Interviewer: The starting design is an antibody Fv, numbered sequentially along each chain: VH: QVQLVQSGAEVKKPGSSVKVSCKASGYTFTGYSISWVRQAPGQGLEWIGGIILLYNVINYNAKFQGRVTITVDKSTTTAYMELSSLRSEDTAVYFCARISTRGRYLYMDVWGQGTTVTVSS VL: DIQMTQSPSSLSASVGDRVTITCKASQSIDKYLAWYQQKPGKAPKFLIYAASSLASGVPDRFSGSGSGTDFTLTISSLQPEDFATYFCQQNYDGKSTFGQGTKLEIK

Its target is large ribosomal subunit protein bL12 from Legionella pneumophila: MAVSKNEILETISNMTVMEVVELIEAMEEKFNVSAAAAAVAVAAPAAGAGAAAAEEQTEFTVVMTSFGSNKVNVIKAIRGITGLGLKEAKDLVEGAPSTVKEGVSKDEAASIKKELEEAGATVEVK

Predicted complex (target, then binder):
């Protein structure tokens, strides 16, 4: 039992819904319990529609719709987020609405949105 | 699941060129940057250059400017690094690496297995 | 261009020791610093981003600190698997520059 709680949570958070169901079945067998309530809790947002093969969005696009009132801070954030040089970052910011990232995970998109909003930008994740 | 698989080892003569491939799989290729890094025998890591795919922005280490070309083929999700006018000091293992972000901070989270390039007369 | 200088170049230590490796940037790079571990014949392994944030799965005996020009990687109690070469890397200016590396050897 050398695996920490956080390592378990991270592993489960990266699983597909079907992988989680398989894990629950294995846990039922190992612990001699019913996972019906656990499966509902794990799939609660989709409980009513979860039987359908509804595909959860796994790739996100981050769009900066406006740089707001503090352009300099937004440029600094964009340089870090994108790896662009000052000129390219300035052009991206001044050209808002601009795509900042695409094809990233939900957590990556959220972290970028938070960073840009703290710098003063208006951001949409889609 | 995320993988970068590089082309095989190369033996080259001085003055020639080498083109190393880096096939990406398991993620959206255009969502991440690719960086190229080399390591001469017994030496440290040396950044060669990288490409920010979303904007088609390429940055090179000035040391290699004029001898290196980084390209991508989005249809095959493959990055390439070509180094020309090879010299014996270009003998190294060449790595590609994917660059991820967390907030405003970048890091090389996935590396290719490396491609050994040997330049000898 | 930004240059990264690591100290020491090599270090001998025993299992259980506390080890500190430093990295100095030629100009301020804020917290745009990552640390990598590399074992012989292998590609580098990502350890730390943003000077101090541990990558997933990295044991908490590893820690990073610093901002600006001076950065430190600390291993609080060395384990046999920690004998490797460690690299710092800046990513402040769109160009990734590595320190020369610190080889950590068993005493």
């Amino acid at each position: 039992m050398a695996v920490s709680k956080n390592e378990i949570l991270e592993t489960i958070s990266n699983m597909t819904v079907m992988e989680v169901v398989e894990l629950i079945e294995a846990m039922e067998e190992k612990f001699n319990v019913s996972a019906a309530a656990a499966a509902v809790a794990v799939a609660a947002p989709a409980a009513g529609a979860g039987a359908a093969a509804a595909e959860e969005q796994t790739e996100f696009t981050v769009v900066m719709t406006s740089f707001g009132s503090n352009k300099v801070n937004v440029i600094k954030a964009i340089r870090g987020i994108t790896g662009l040089g000052l000129k390219e970052a300035k052009d991206l910011v001044e050209g808002a609405p601009s795509t900042v990232k695409e094809g990233v995970s939900k957590d990556e998109a959220a972290s970028i949105k938070k960073e840009l909003e703290e710098a003063g930008a208006t951001v949409e994740v889609k | 699941q995320v993988q970068l698989v590089q082309s095989g080892a190369e033996v080259k003569k001085p003055g020639s060129s080498v083109k190393v491939s880096c096939k990406a799989s398991g993620y959206t290729f255009t969502g991440y940057s690719i960086s190229w890094v080399r390591q001469a025998p017994g030496q440290g890591l040396e950044w060669i250059g990288g490409i920010i795919l979303l904007y088609n922005v390429i940055n090179y280490n000035a040391k290699f400017q004029g001898r290196v070309t980084i390209t991508v083929d989005k249809s095959t999700t493959t990055a390439y690094m070509e180094l020309s006018s090879l010299r014996s000091e270009d003998t190294a293992v060449y790595f590609c690496a994917r660059i991820s972000t967390r907030g405003r901070y970048l890091y090389m989270d996935v590396w290719g297995q490396g491609t050994t390039v040997t330049v000898s007369s | 261009d930004i240059q990264m200088t690591q100290s020491p170049s090599s270090l001998s230590a025993s299992v259980g020791d506390r080890v500190t490796i430093t990295c100095k940037a030629s100009q301020s790079i804020d917290k745009y610093l990552a640390w990598y571990q590399q074992k012989p014949g292998k590609a580098p392994k990502f350890l730390i981003y943003a000077a101090s944030s541990l990558a997933s799965g990295v044991p908490d005996r590893f820690s990073g600190s610093g901002s600006g020009t001076d950065f430190t990687l600390t291993i609080s109690s060395l384990q046999p698997e920690d004998f490797a070469t460690y690299f710092c890397q800046q990513n402040y200016d769109g160009k990734s520059t590595f320190g020369q590396g610190t080889k950590l050897e068993i005493k």

How does the antibody sit?

Designer: Every structure and binding effect here comes from a model, with nothing measured. VH makes most of the contact. Its CDR-H1 hydrogen-bonds to target Glu59, Glu102 and Glu108, CDR-H2 covers target Leu84 and a nearby strand, and CDR-H3 reaches the helices bearing target Gly80 and Ser111. VL Tyr32 also rests on that glycine.

Interviewer: The first step puts lysine in place of VH Val57, alanine in place of VH Ser100 and proline in place of VH Arg102. The valine lies against target Leu84, while the other two graze target Glu108 and Ser111, respectively. What's the binding verdict?

Designer: Unfavorable: weaker binding is predicted. The lysine keeps the leucine contact and adds a salt bridge to target Glu88. Other contacts appear too, but VH Thr30 loses its hydrogen bond to target Glu102, and VH Thr101 leaves target Ile112. Proline may distort CDR-H3, though no single mutation can be blamed.

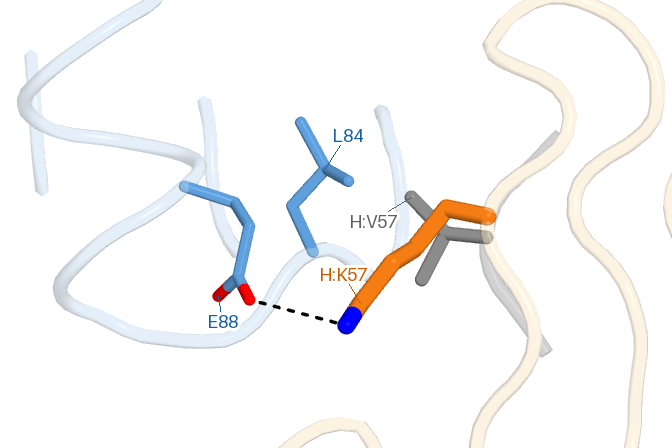
Lysine in place of VH Val57, with the old side chain gray, the new one orange, and target Leu84 and Glu88 blue. Each close-up shows one of several predicted models, with close polar atoms joined by dashes; the text goes by what most predictions agree on, which may be fewer bonds.

Interviewer: VH Leu54 rests against target Lys101 and Glu102. Would asparagine in its place strengthen the grip?

Designer: No, the modelled grip weakens. Asparagine only brushes that strand, and the VH Thr30 hydrogen bond disappears again. Even charged residues have nonpolar stems, which leucine probably covers better than a polar amide does.

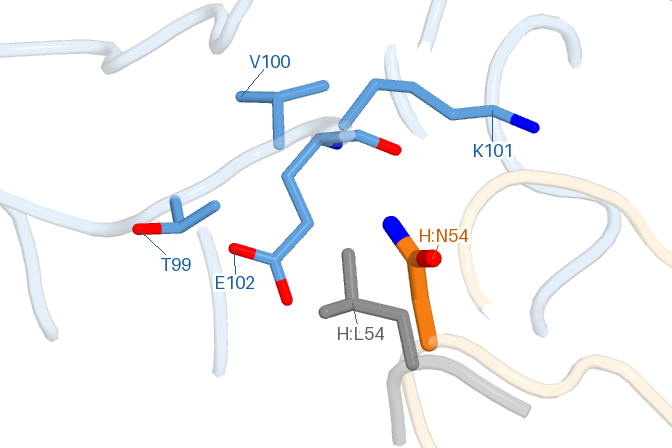
Asparagine in place of VH Leu54, beside target Thr99, Val100, Lys101 and Glu102.

Interviewer: Take tyrosine in place of VH Val57, proline in place of VH Gly103 and lysine in place of VH Tyr105. The valine contacts target Leu84, the glycine backbone hydrogen-bonds to target Ser111, and the old tyrosine skims target Gly80. Is affinity expected to increase?

Designer: No, a large decrease is expected, and the antibody has no reliable placement. Proline lacks an amide hydrogen and restricts the backbone, so it could disrupt the glycine's bond, but the other mutations may contribute.

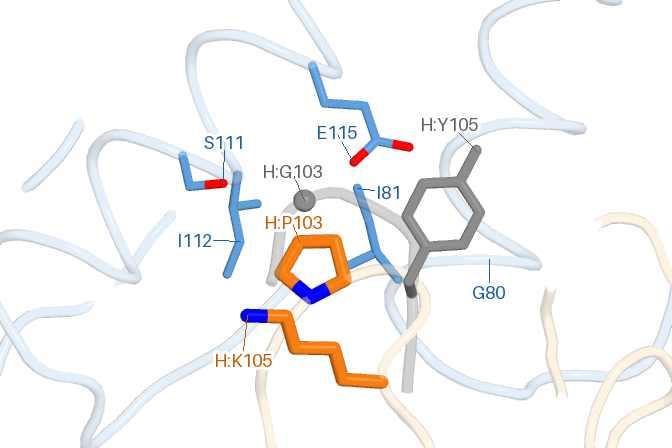
Proline in place of VH Gly103 and lysine in place of VH Tyr105, with target Gly80, Ser111 and Glu115.

Interviewer: Now estimate the effect of histidine in place of VH Leu54, tryptophan in place of VH Thr101 and phenylalanine in place of VH Arg104. The leucine covers target Lys101 and Glu102, and the threonine meets target Ile112. The arginine lies along target Ala77 and Gly80 and forms a salt bridge with target Glu115.

Designer: They likely impair binding severely. The predicted complex is too uncertain to read contacts from. Bulky rings in CDR-H3 might crowd the target helices, although this step cannot separate the mutations.

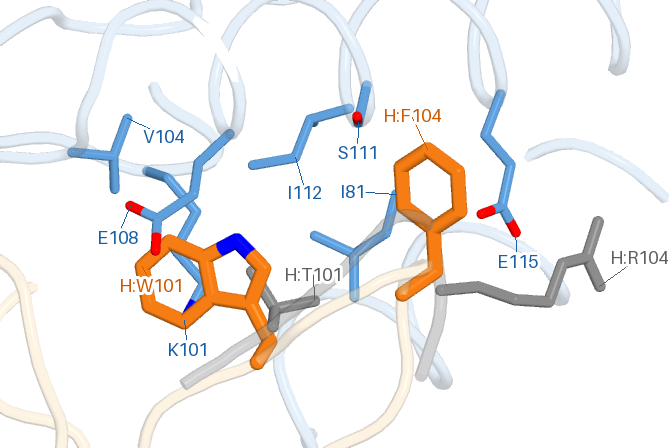
Phenylalanine in place of VH Arg104 and tryptophan in place of VH Thr101, with target Ile81, Ile112 and Glu115.

Interviewer: Consider serine in place of both VH Thr30 and VH Gly31, with proline in place of VH Gly103. The threonine bonds to target Glu102, the first glycine grazes target Lys101, Glu102 and Val104, and the second bonds to target Ser111. Would the grip tighten or loosen?

Designer: It is predicted to loosen greatly, with no dependable docking arrangement. This proline again accompanies a large loss, which makes it a suspect, though it is not isolated. The starting design remains the baseline.

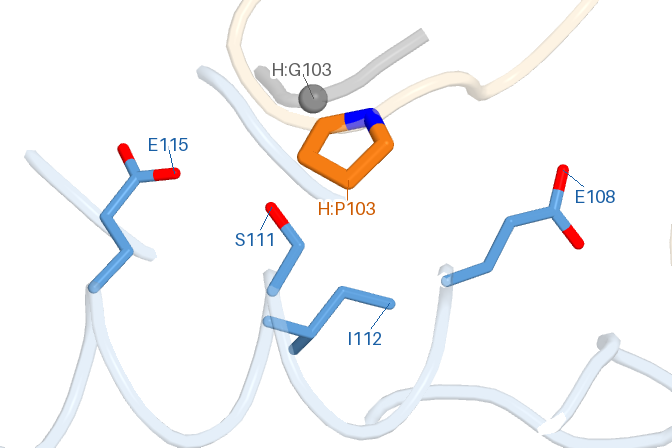
Proline in place of VH Gly103, with the old binder overlaid on the new pose and target Glu108, Ser111, Ile112 and Glu115 shown.

Interviewer: VH Arg102 makes only glancing contact with target Ser111. What's the verdict on tyrosine in its place?

Designer: Favorable: much stronger predicted binding, and this becomes the baseline. Tyrosine settles against target Ser111, while VH Thr101 gains contact with target Ile81. A flat ring probably covers this helix surface better than a flexible arginine and may steady the loop.

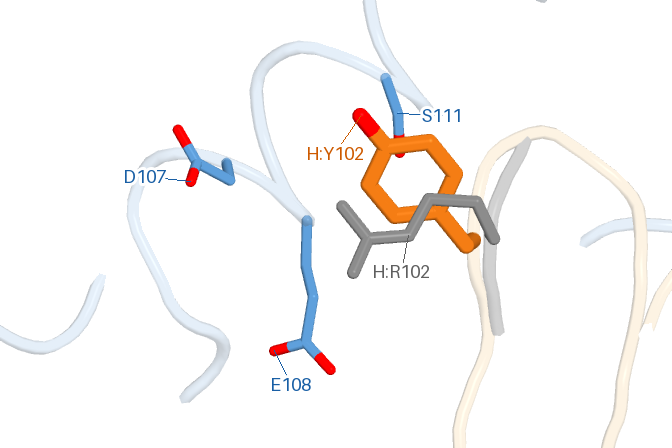
Tyrosine in place of VH Arg102, beside target Asp107, Glu108 and Ser111.

Interviewer: Next come serine in place of VH Thr30, glutamate in place of VL Asp30 and glutamine in place of VL Asn91. Only the threonine has a steady contact, its hydrogen bond to target Glu102. Would these strengthen the grip?

Designer: Yes, slightly, in the prediction, and all three join the baseline. Serine preserves the hydrogen bond, the longer glutamate reaches target Lys76 for a salt bridge, and glutamine makes no lasting contact. The gain belongs to the group.

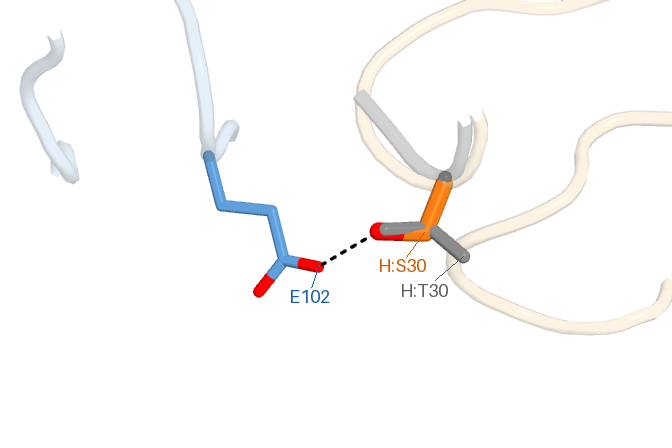
Serine in place of VH Thr30 near target Glu102, with the old binder overlaid on the new pose.

Interviewer: VH Ser100 just brushes target Glu108. Is glycine in its place expected to increase affinity?

Designer: No, little change is expected, so serine stays. Glycine has no steady contact. Neighbouring VH Thr101 leaves target Ile81 and trades its hydrogen bond to target Lys101 for packing. The serine side chain appears to contribute little.

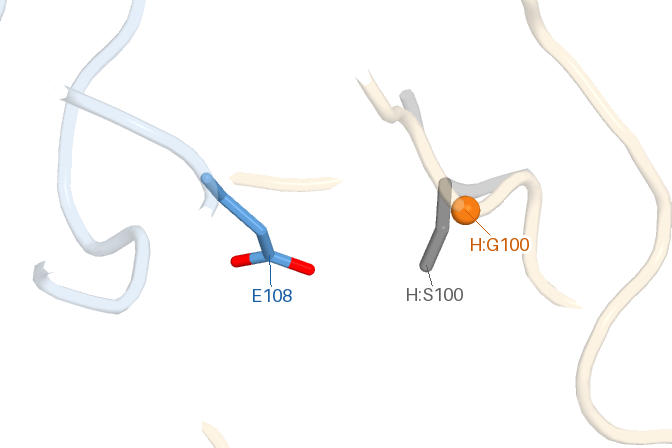
Glycine in place of VH Ser100, with target Glu108.

Interviewer: Estimate the effect of arginine in place of both VH Tyr32 and VH Ser100, plus asparagine in place of VH Gly103. The tyrosine contacts target Val104 and hydrogen-bonds to target Glu108, which the serine grazes. The glycine bonds to target Ser111.

Designer: They likely impair binding badly, and the model finds no trustworthy arrangement. Positive charges might seem suited to this acidic patch, but losing the ring or the glycine's backbone freedom could outweigh any attraction. The cause remains unresolved.

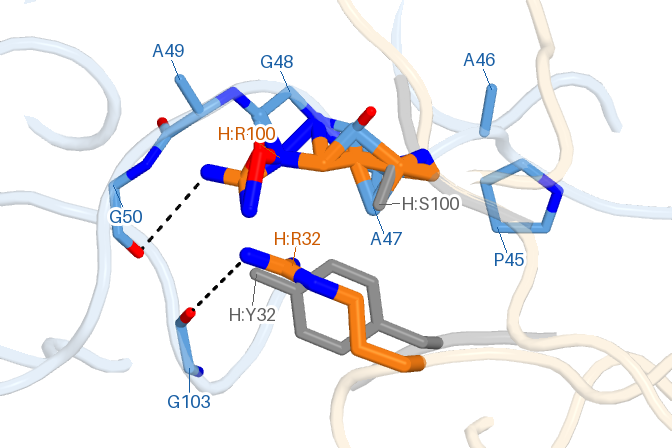
Arginine in place of VH Ser100 and VH Tyr32, with the old binder overlaid on the new pose and target Pro45 through Gly50 and Gly103 shown.

Interviewer: VH Arg104 spans target Ala77 and Gly80 and pairs with target Glu115. Would phenylalanine in its place, alone, tighten or loosen the grip?

Designer: Loosen it sharply, the model predicts. Of those partners, the ring keeps only the glycine. Despite some new CDR-H1 contacts, VH Tyr102 comes off target Ser111, and VH Ser30 and Thr101 lose hydrogen bonds. The rigid ring may fit poorly and shift the wider interface.

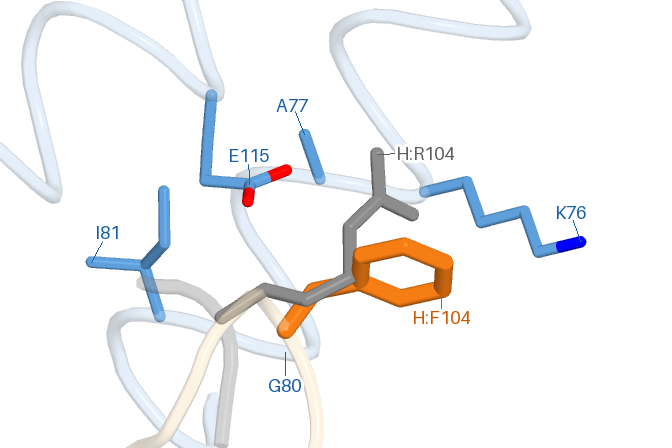
Phenylalanine in place of VH Arg104, with target Ala77, Gly80, Ile81 and Glu115.

Interviewer: What's the verdict on valine in place of VH Arg104, starting from that same packing and salt bridge?

Designer: Indifferent: no real change in predicted binding, so arginine stays. Valine fits against target Ala77, Gly80, Ile81 and Glu115. Elsewhere, VH Leu54 and Thr101 gain packing, and VL Lys42 bonds to target Asn32, outside the main site. The salt bridge seems replaceable, suggesting that phenylalanine's problem is shape more than lost charge.

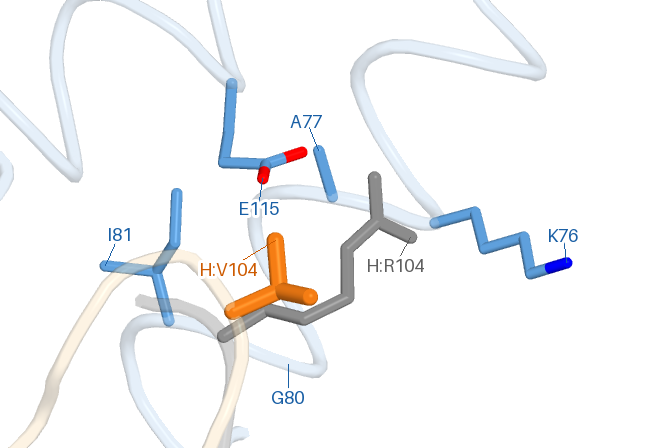
Valine in place of VH Arg104, with target Ala77, Gly80, Ile81 and Glu115.

Interviewer: Take threonine in place of VH Ile99, proline in place of VH Tyr102 and tyrosine in place of VL Gln91. Only the old tyrosine has a steady partner, target Ser111. Would these strengthen the grip?

Designer: No, the computed grip is far weaker, with no credible placement. Swapping the ring for a backbone-restricting proline is a plausible cause, though the other mutations could disturb how the loops are supported.

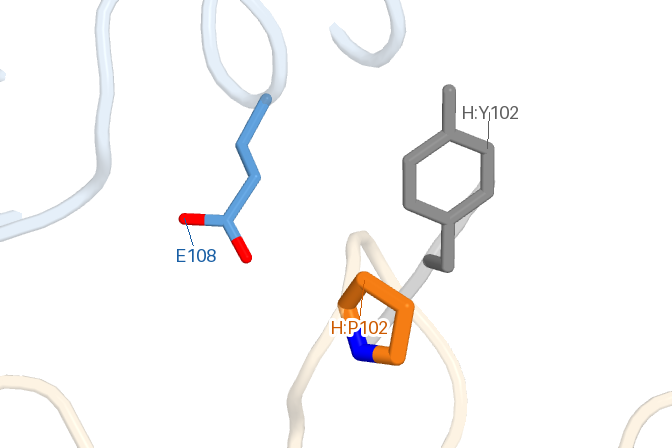
Proline in place of VH Tyr102, with the old binder overlaid on the new pose and target Glu108 shown.

Interviewer: VH Tyr102 still lies on target Ser111. Is restoring arginine in its place expected to increase affinity?

Designer: No, a decrease is expected, so tyrosine stays. Arginine merely skims target Asp107, Glu108 and Ser111, and VH Thr101 loses its packing against target Ile81, among other shifts. Even beside acidic residues, surface coverage seems more useful here than positive charge.

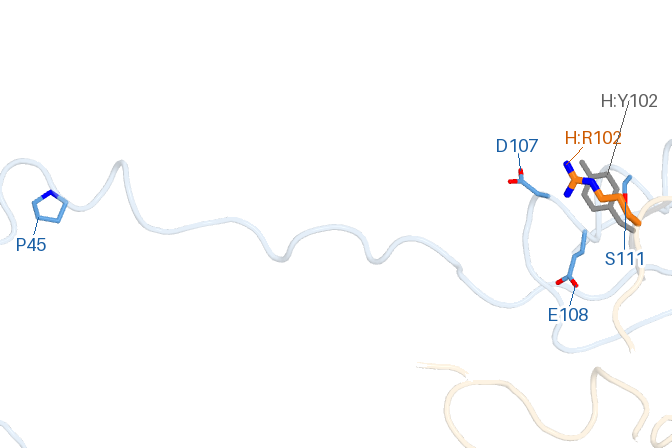
Arginine in place of VH Tyr102, with target Asp107, Glu108 and Ser111.

Interviewer: VL Glu30 forms a salt bridge with target Lys76. Estimate whether aspartate in its place improves, impairs or maintains binding.

Designer: It likely maintains binding in the model, and the baseline keeps glutamate. The shorter side chain loses the bridge at no clear cost, so that pairing alone probably doesn't explain the earlier slight gain.

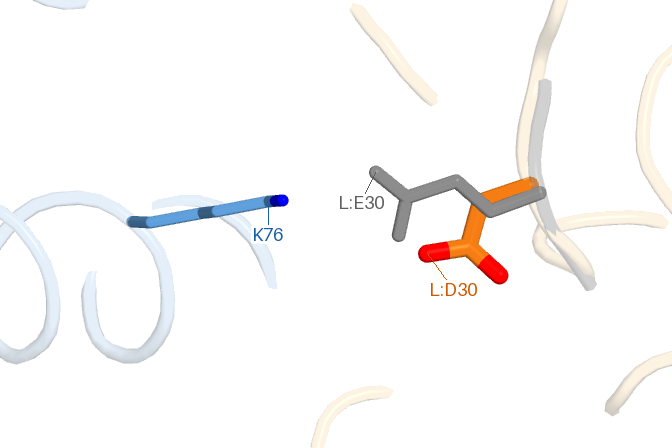
Aspartate in place of VL Glu30, with target Lys76.

Interviewer: VH Leu106 lightly touches target Gly80, Ile81 and Gly83. Would serine in its place tighten or loosen the grip?

Designer: Tighten it slightly, by prediction, so serine enters the baseline. It only grazes target Gly80, and the contacts don't explain the gain. Perhaps a small polar residue suits a spot where leucine is poorly buried.

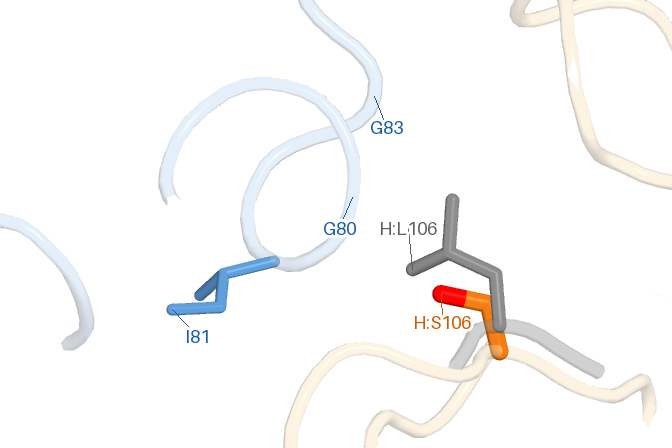
Serine in place of VH Leu106, with target Gly80, Ile81 and Gly83.

Interviewer: VH Ser100 still hardly reaches target Glu108. What's the verdict on arginine in its place, by itself?

Designer: Indifferent: predicted binding is about the same, and serine stays. Arginine lies against that glutamate and forms a salt bridge, but the cost of shedding water and ordering a long side chain may cancel the benefit. This mutation alone is therefore unlikely to explain the large loss in the earlier combination.

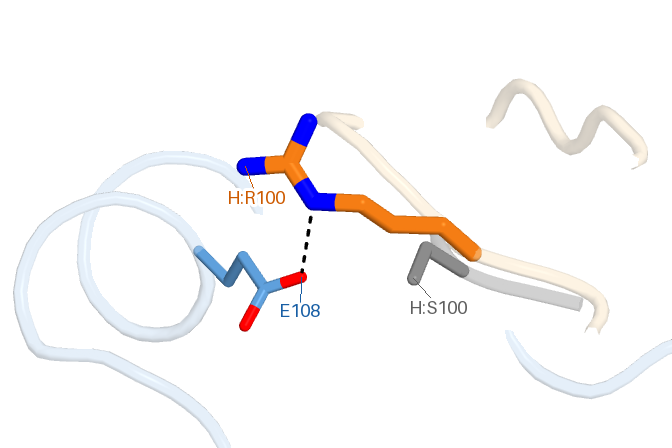
Arginine in place of VH Ser100, with target Glu108.

Interviewer: Which design comes out best overall?

Designer: The one with serine in place of VH Thr30 and VH Leu106, tyrosine in place of VH Arg102, glutamate in place of VL Asp30 and glutamine in place of VL Asn91. It has a confidently modelled interface and is predicted to bind far better than the start: VH: QVQLVQSGAEVKKPGSSVKVSCKASGYTFSGYSISWVRQAPGQGLEWIGGIILLYNVINYNAKFQGRVTITVDKSTTTAYMELSSLRSEDTAVYFCARISTYGRYSYMDVWGQGTTVTVSS VL: DIQMTQSPSSLSASVGDRVTITCKASQSIEKYLAWYQQKPGKAPKFLIYAASSLASGVPDRFSGSGSGTDFTLTISSLQPEDFATYFCQQQYDGKSTFGQGTKLEIK

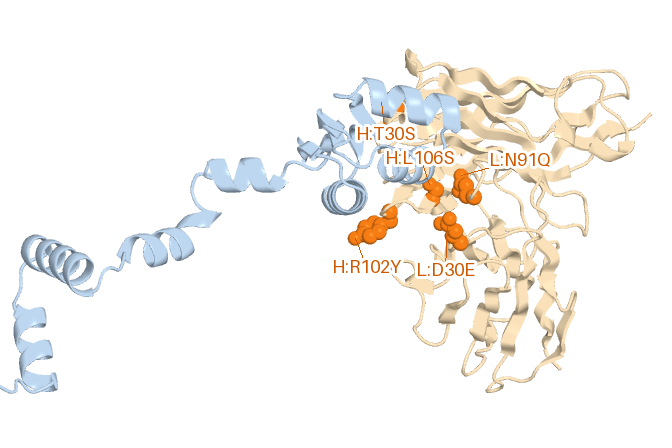
The whole final complex, with the target pale blue, the binder pale orange and side chains that differ from the start as orange spheres.

Interviewer: What does this target want from a binder?

Designer: The predictions favor close fit over added charge. They support tyrosine at VH 102 against target Asp107, Glu108 and Ser111, arginine or valine at VH 104 between the helices, and leucine at VH 54 on the strand. Around these, VH Ile52, Tyr55 and Val57 cover target Leu84, while hydroxyl-bearing VH Thr28, Ser30, Tyr32 and Thr101 supply hydrogen bonds, though none of these is varied alone. Serine is slightly preferred at VH 106, and extra salt bridges from VH 100 or VL 30 add little.

The predictions argue against asparagine at VH 54, arginine at VH 102 and phenylalanine at VH 104. Less certainly, since the evidence comes from combined mutations, they favor keeping VH Gly103 and avoiding proline at the tip of CDR-H3.